Student: The target is a nuclear transport factor 2 family protein from Pseudonocardiaceae: MAADRSGGGRQPGAAVTAVGVEHVRLSYEYLDRSDIDGYGSLFDADAVLHRPGEQEVRGRAEIEAYQARRHQVDRHHVDDVIAAEGRVAVIGRLVGTGGEVGFADFFLLSEHGLLRSQRTFFFAPAD

The starting antibody Fv, numbered sequentially along each chain, is: VH: QVQLVQSGAEVKKPGASVKVSCKAFGYRFLDGLMHWVRQAPGQGLEWVGWIHPHSGFTNYAQKFQGRVTMTRDTSISTAYMELSRLRSDDTAVYYCARGSPKNPLKLIWGQGTMVTVSS VL: DIQMTQSPSSVSASVGDRVTIACRASESVGDYLNWYQQRPGKAPQLLIYADPDSSSGVPSRFSGSGSGTDFTLTINSLQPEDFATYYCQQLFDIAYTFGGGTKLEIK

Structure prediction before any mutation:
């Protein structure tokens, strides 16, 4: 069987984007309950994680290991989600015993609706 | 291994309601949409709608708006489709289907539930 | 909803024949089109994925082509197990819709 390899036809439609939004919401739930296997299952095999001030993390297994080592976050609270054409933007808050910090995430979805990349931004006090 | 197991056949009279269940095994229930598709005898496949198991959000085909309700019970990994005000042309096999975790476009289907609507 | 139109509705063919099935969408669905095979009394089985890079698990005699609104499924050298009904399905829009089906019968 030969698949169509057109690059112009790879933009995800509404159905794939809707699946991806579910995967984004679940990724936070899995992290909050320390389910690293569930978390990783939502990522594409070659997915990339971009965090402020850190080397990018490439690959599902590396992303799993990274999050397992650094799991200090109590809970994600999602405030808003905007999605279109295989892109998902999130604004929310990380809430812990010492207070909360605002974050934004920008996700790109694979053609299958898995998480292909995630770029995280944190809100910082103006100085 | 992913498996979807549906409730048994139903016989209903016009005007009644039917509720079909679909239990998921071997897959994280929350990770993908659960679709419902029906097929009347001798006819093609017809998409009824989907539910997000995590959020509970639904989307229904226009034809079924106002008559279909999709719900789920996450504690037992089970999705439900209820169709009300049944008519004889609702006689069909009703399937649940969901995307696989590593390829959401690859649907895994339940065995089907025959619903017969007759006087 | 995006309407999917299949043709022909049925075709009679012999083992070894080549068959082509067409599917047209009422508006562009990009590359997001699945083909299903359904044998009598069974649930539909996915035959060709929307993913343009997926070719695993499908016998080489099956091929899909097209993008946008016009798609074809070709079956080269029909086998006895290929006599079934075939459906296209678009996965671009939020409401997944199917074509009406093409029944492939033994001649």
């Amino acid at each position: 069987m030969a698949a169509d390899r057109s690059g112009g036809g790879r933009q995800p439609g509404a159905a794939v984007t809707a699946v991806g939004v579910e995967h984004v919401r679940l990724s936070y739930e899995y992290l909050d309950r320390s389910d690293i296997d569930g978390y990783g299952s939502l990522f594409d095999a070659d997915a990339v994680l971009h965090r402020p001030g850190e080397q990018e993390v490439r690959g599902r297994a590396e992303i799993e290991a990274y999050q397992a080592r650094r799991h200090q976050v109590d809970r994600h609270h999602v405030d808003d989600v905007i999605a279109a054409e295989g892109r998902v933007a999130v604004i929310g808050r990380l809430v812990g015993t010492g207070g909360e910090v605002g974050f934004a995430d920008f996700f790109l979805l694979s053609e299958h609706g898995l998480l292909r990349s995630q770029r995280t931004f944190f809100f910082a006090p103006a100085d | 291994q992913v498996q979807l197991v549906q409730s048994g056949a139903e016989v209903k009279k016009p005007g009644a309601s039917v509720k079909v269940s679909c239990k998921a095994f071997g897959y994280r229930f929350l990770d993908g949409l659960m679709h419902w598709v029906r097929q009347a005898p001798g006819q093609g496949l017809e998409w009824v709608g989907w539910i997000h198991p995590h959020s509970g959000f639904t989307n229904y085909a226009q034809k079924f708006q106002g008559r279909v309700t999709m719900t789920r019970d996450t504690s037992i990994s089970t999705a439900y489709m209820e169709l009300s005000r049944l008519r004889s042309d609702d006689t069909a096999v009703y399937y649940c289907a969901r995307g696989s975790p590593k390829n959401p476009l690859k649907l895994i289907w339940g065995q089907g539930t025959m619903v017969t609507v007759s006087s | 909803d995006i309407q999917m139109t299949q043709s022909p509705s049925s075709v009679s063919a012999s083992v070894g024949d080549r068959v082509t099935i067409a599917c047209r969408a009422s508006e562009s669905v990009g590359d997001y089109l699945n083909w299903y095979q359904q044998r009598p009394g069974k649930a539909p089985q996915l035959l060709i994925y929307a993913d343009p890079d997926s070719s695993s698990g499908v016998p080489s005699r099956f091929s899909g082509s097209g993008s946008g609104t016009d798609f074809t499924l070709t079956i080269n050298s029909l086998q006895p197990e290929d006599f079934a009904t075939y459906y296209c399905q678009q996965l671009f829009d939020i409401a997944y819709t199917f074509g009406g089906g093409t029944k492939l019968e033994i001649k």

Tutor: Every structure here is predicted, and every outcome is computed from those structures rather than measured.

Student: What does the first step do, with L to I at heavy position 30 and H to K at heavy position 52?

Tutor: It ranks lower than the start, which remains the incumbent. Originally, heavy L30 in CDR-H1 rests against target L26, and heavy H52 in CDR-H2 against target E22. Lysine might seem a natural partner for that glutamate, but the variant cannot be placed reliably on the target, so its contacts are unknown.

Student: What about D to E at light position 31 and P to S at light position 52?

Tutor: The predicted effect is negative. Light D31 in CDR-L1 has no consistent partner, while light P52 in CDR-L2 leans on target E111. Replacing a rigid proline could loosen that loop, but the new binding geometry is too uncertain to tell.

Student: And how should I picture those two steps?

Tutor: As paired substitutions, each judged as a whole against the incumbent. In the first, either heavy position 30 or heavy position 52 could be responsible.

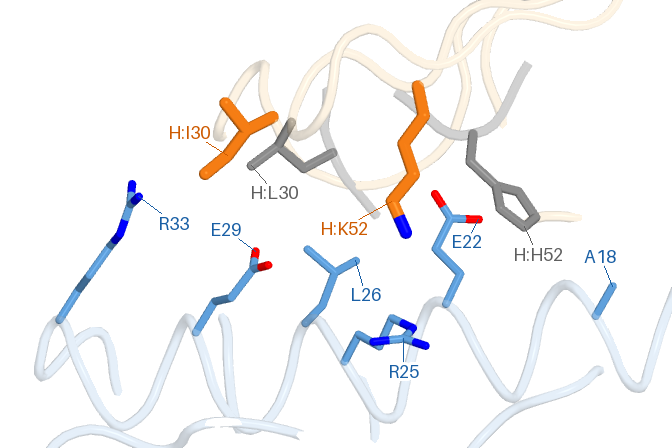
Heavy L to I at position 30 and H to K at position 52 appear near target E22 and L26, with old side chains gray, new ones orange and target residues blue. These views use one predicted model apiece and draw its polar contacts as dashes; the description keeps to bonds found in a majority of the models.

Tutor: Likewise, the second cannot separate light position 31 from light position 52.

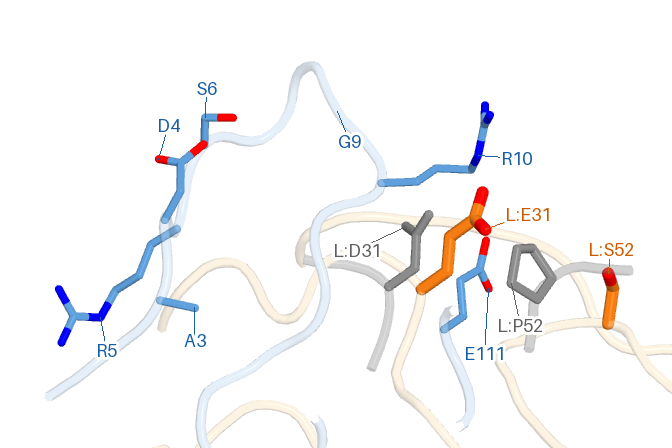
Light D to E at position 31 and P to S at position 52 are shown with target R10 and E111.

Student: How do D to S at heavy position 31 and S to T at heavy position 55 fare?

Tutor: They underperform in silico. Heavy D31 sits among target L26, Y30 and L42, hydrogen bonding to target Y30 and S41 and making a backbone hydrogen bond to target H23. Heavy S55 only grazes target E22. No dependable pose emerges afterward. A small polar serine may suit the largely hydrophobic surroundings of position 31 poorly, though the threonine could also contribute.

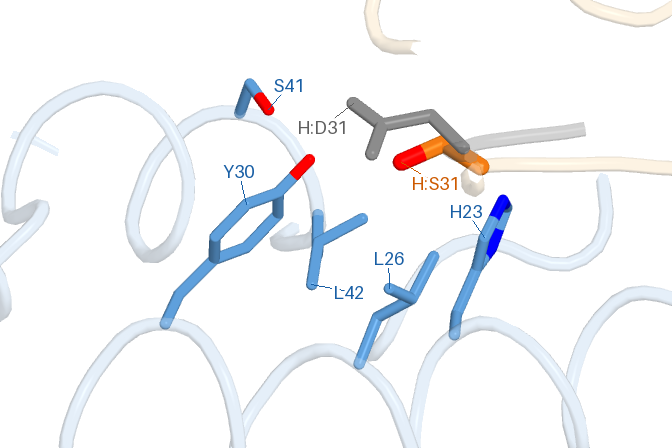
Heavy D to S at position 31 is laid onto the incumbent's pose beside target H23, Y30 and L42.

Student: What follows from S to K at light position 54 and Y to L at light position 96?

Tutor: This pair is expected to reduce affinity. Light S54 makes no lasting contact, whereas light Y96 in CDR-L3 lies against target A15. Losing the aromatic ring is a plausible cause, but the variant's placement is unresolved.

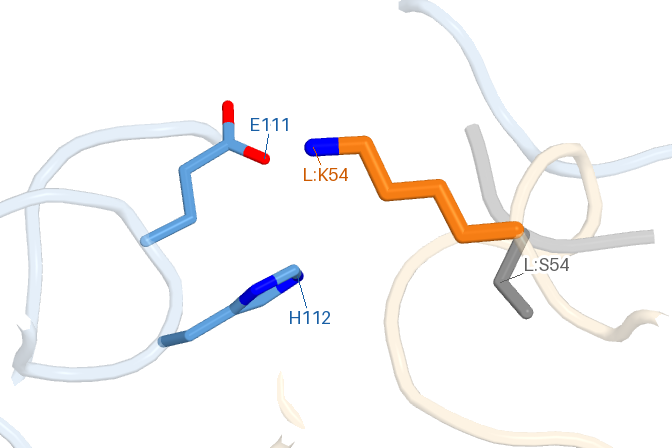
Light S to K at position 54 is overlaid on the incumbent's pose with target E111 and H112.

Student: And Y to R at light position 32 with F to Q at light position 92?

Tutor: That is computed to be unfavorable. Light Y32 covers target P12 and V16. Light F92 lies over target G13, and its backbone hydrogen bonds to those of target A14 and A15. The variant has no trustworthy pose; flexible polar side chains probably match this nonpolar stretch less well than rings.

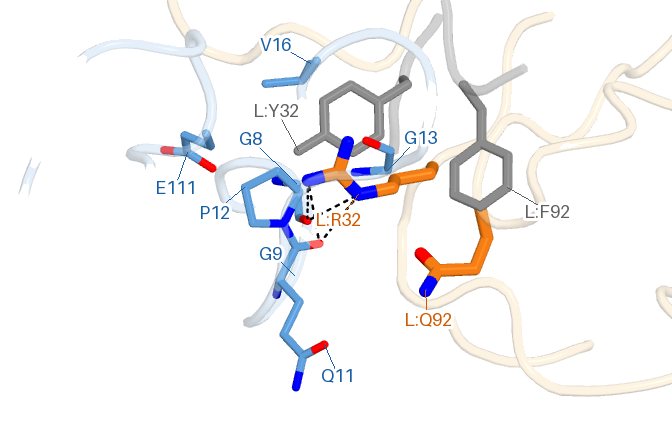
Light Y to R at position 32 and F to Q at position 92 appear with target P12, G13 and V16.

Student: What about N to Q at heavy position 103 and Y to F at light position 96?

Tutor: The ranking is essentially unchanged, so the start stays. Heavy N103 in CDR-H3 brushes target H112, and glutamine finds no steady partner. Light F96 still meets target A15, suggesting that the tyrosine hydroxyl is dispensable. The pose shifts: heavy L105 reaches target V16, and light D31 and Y32 reach target R10, while heavy D31 lets go of target S41 and L42.

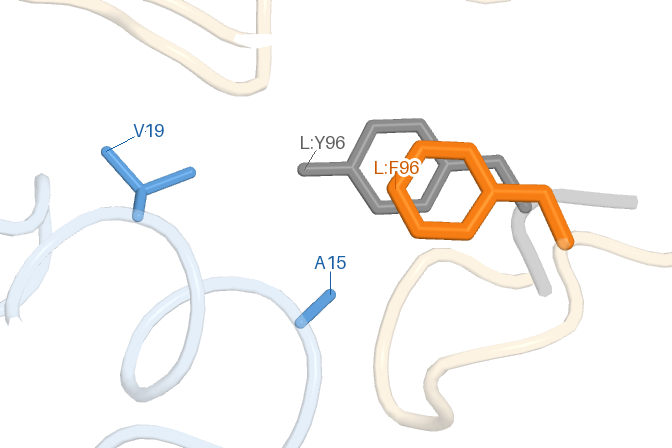
Light Y to F at position 96 is shown with target A15 and V19.

Student: How about P to Y at heavy position 104 and D to P at light position 53?

Tutor: The variant ranks lower. Heavy P104 nestles among target V19, H112 and L114, while light D53 has no regular contact. Tyrosine may be too bulky there, or either substitution may reshape its loop. Without a reliable pose, both remain guesses.

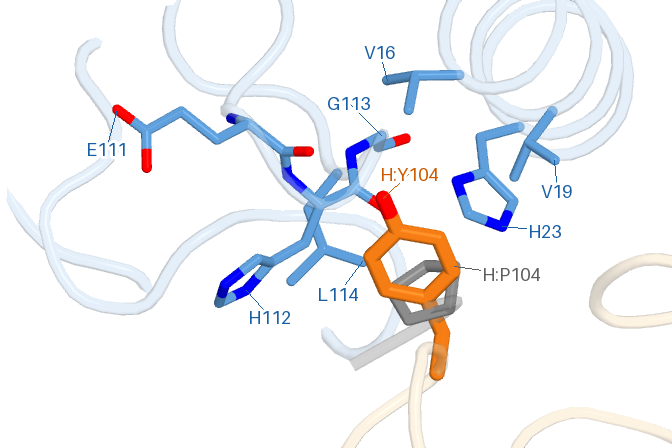
Heavy P to Y at position 104 is superimposed on the incumbent's pose near target V19, H112 and L114.

Student: What happens with D to I at heavy position 31 and H to F at heavy position 52?

Tutor: This outperforms the start in silico by a wide margin and becomes the incumbent. Heavy I31 gives up the aspartate's hydrogen bonds and fits against target H23, Y30 and L42. Heavy F52 keeps the contact with target E22 and adds target A18 and V19. As the pose shifts, the backbone of heavy G32 hydrogen bonds to target H23, heavy H54 meets target R25, and light D31 meets target R10. Nonpolar side chains seem to suit this helical surface, perhaps sparing the cost of burying a charge, but neither substitution can be credited alone.

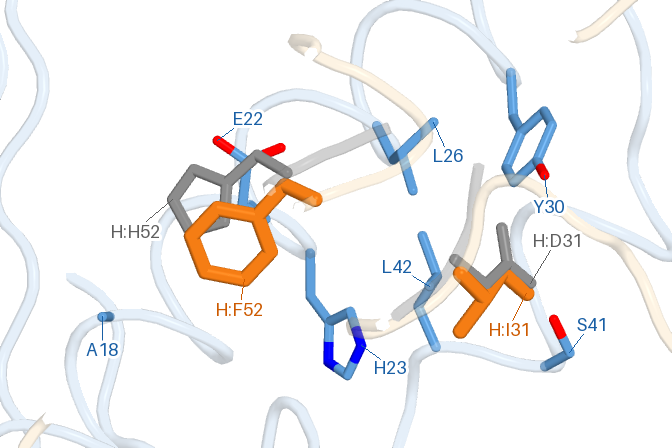
Heavy D to I at position 31 and H to F at position 52 appear with target A18, E22, H23, Y30 and L42.

Student: From there, what about F to N at heavy position 52 and H to R at heavy position 54?

Tutor: The predicted effect is strongly negative. Heavy F52 spans target A18, V19 and E22, while heavy H54 lies along target R25, L26 and E29, hydrogen bonding to the last. The variant cannot be positioned with confidence. Asparagine presumably sacrifices nonpolar coverage, and arginine might be repelled by target R25.

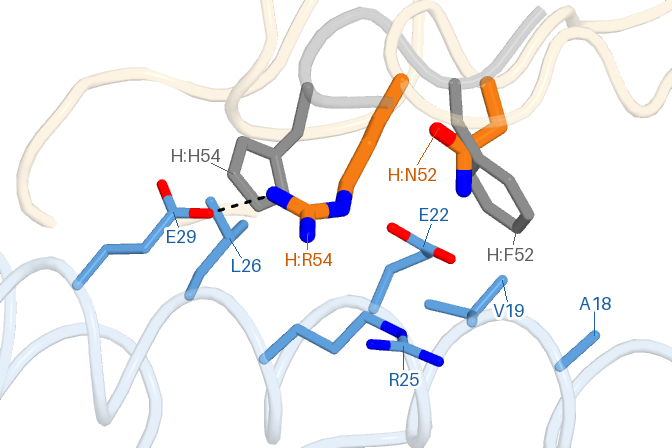
Heavy F to N at position 52 and H to R at position 54 are shown with target V19, E22, R25 and E29.

Student: And H to T at heavy position 54 with L to M at light position 91?

Tutor: It underperforms the incumbent in silico. Heavy T54 merely skims target E22, L26 and E29, without histidine's hydrogen bond. Light L91 brushes target A15 and V16, and methionine only A15. Threonine is probably too short to replace the ring, although its effect is not isolated.

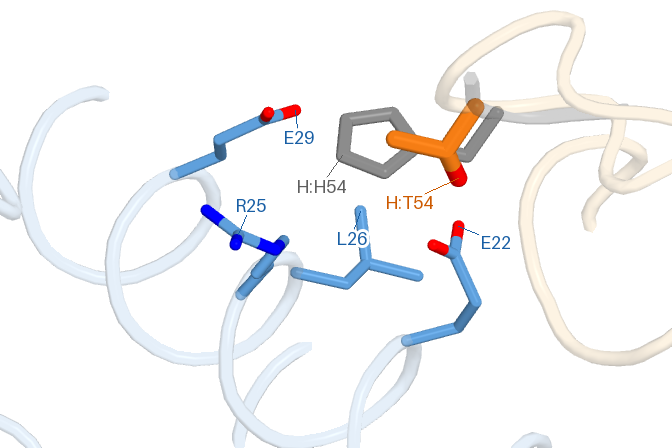
Heavy H to T at position 54 appears beside target E22, R25, L26 and E29.

Student: What do F to K at heavy position 57 and I to E at light position 94 do?

Tutor: They are expected to enhance affinity, and both pass into the new incumbent. Heavy position 57 has no stable contact before or after. Light I94 touches target A14, and glutamate extends to target A18 as well. That reach may help, but neither new charge forms a salt bridge with the target, so the contacts explain little.

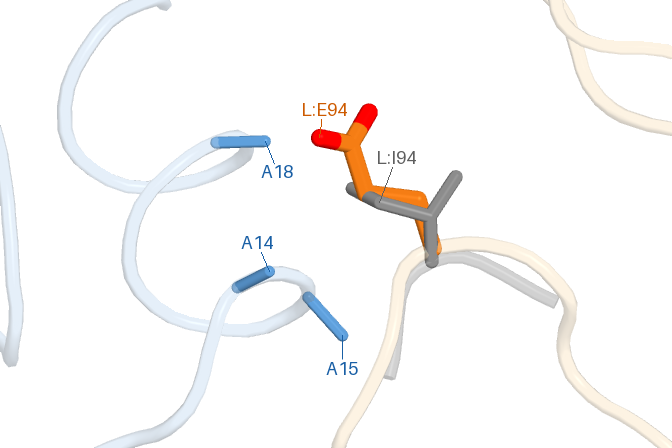
Light I to E at position 94 is shown with target A14, A15 and A18.

Student: What about R to Y at heavy position 28 and P to E at heavy position 104?

Tutor: This is computed to be highly unfavorable. Heavy R28 forms salt bridges with target D35 and D37 and touches target G38. Tyrosine hydrogen bonds to these residues and reaches target Y30, but lacks the positive charge. Heavy E104 trades proline's contacts with target H112 and L114 for target V19 and H23. Lost charge pairing, a carboxylate in nonpolar surroundings, or both could outweigh the added contacts.

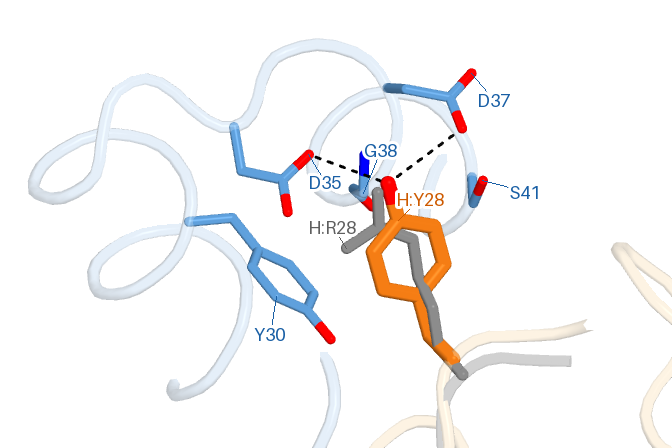
Heavy R to Y at position 28 appears with target Y30, D35, D37 and G38.

Student: How does I to L at heavy position 31 fare with Y to L at light position 96?

Tutor: It ranks lower. Heavy L31 keeps target L42 but loses target H23 and Y30, and light L96 no longer holds target A15. Both variants with leucine at light position 96 fall behind while the phenylalanine variant holds level, which suggests that the ring matters.

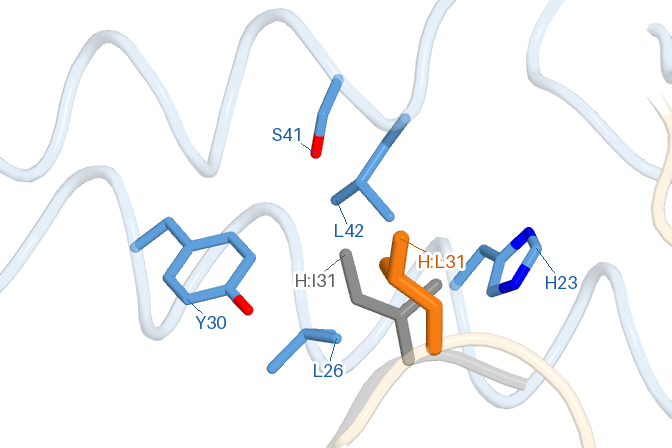
Heavy I to L at position 31 is shown among target H23, Y30 and L42.

Student: And I to A at heavy position 31 with P to L at light position 52?

Tutor: The predicted effect is roughly neutral, and the incumbent stays. Isoleucine's packing gives way to faint contact with target H23, L26 and L42. Light position 52 has no steady partner with either residue, and light D51 loses its hydrogen bond to target H112. The contacts do not explain why this costs so little, but isoleucine's bulk appears not to be essential.

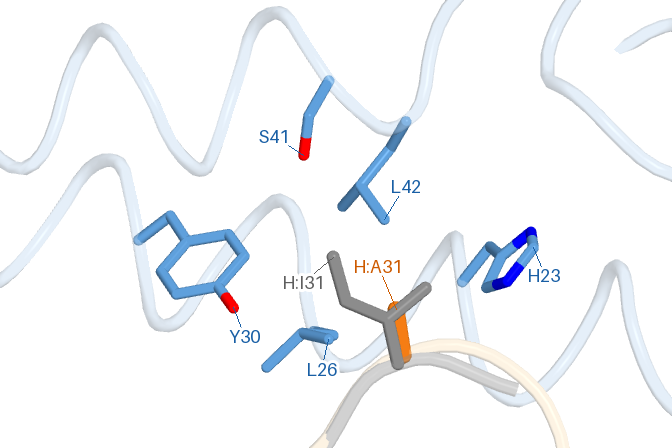
Heavy I to A at position 31 is shown among target H23, L26, Y30 and L42.

Student: Which design ranks highest overall?

Tutor: The one combining D to I at heavy position 31, H to F at heavy position 52, F to K at heavy position 57 and I to E at light position 94. It ranks far higher than the start, with a confidently predicted interface: VH: QVQLVQSGAEVKKPGASVKVSCKAFGYRFLIGLMHWVRQAPGQGLEWVGWIFPHSGKTNYAQKFQGRVTMTRDTSISTAYMELSRLRSDDTAVYYCARGSPKNPLKLIWGQGTMVTVSS VL: DIQMTQSPSSVSASVGDRVTIACRASESVGDYLNWYQQRPGKAPQLLIYADPDSSSGVPSRFSGSGSGTDFTLTINSLQPEDFATYYCQQLFDEAYTFGGGTKLEIK

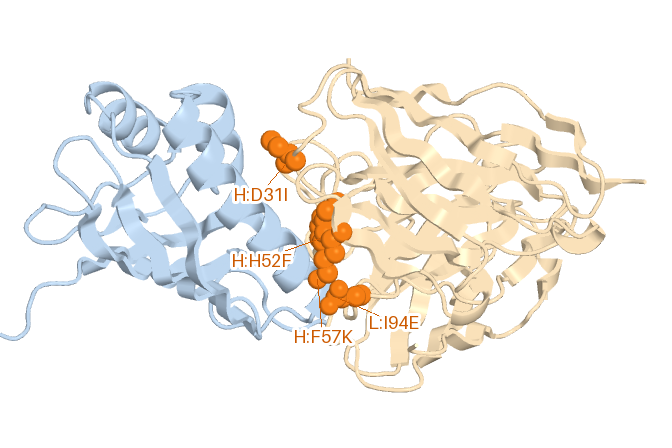
The final complex shows the target in pale blue and the binder in pale orange, with side chains that differ from the start as orange spheres.

Student: So what does this target want from a binder?

Tutor: With the caution that all substitutions come in pairs, the predictions favor nonpolar coverage of its helices, edged by polar partners. On the heavy chain, that means phenylalanine at 52 over target A18 and V19, isoleucine or possibly alanine at 31, and histidine at 54 reaching target E29. They also favor heavy R28 beside target D35 and D37, and compact heavy P104 against target H112 and L114. On the light chain, they favor aromatics at 32, 92 and 96 along target P12 to V16, and glutamate at 94 together with heavy K57.

They argue against removing those rings, shortening heavy position 54, neutralizing heavy position 28, or putting bulk or charge at heavy position 104.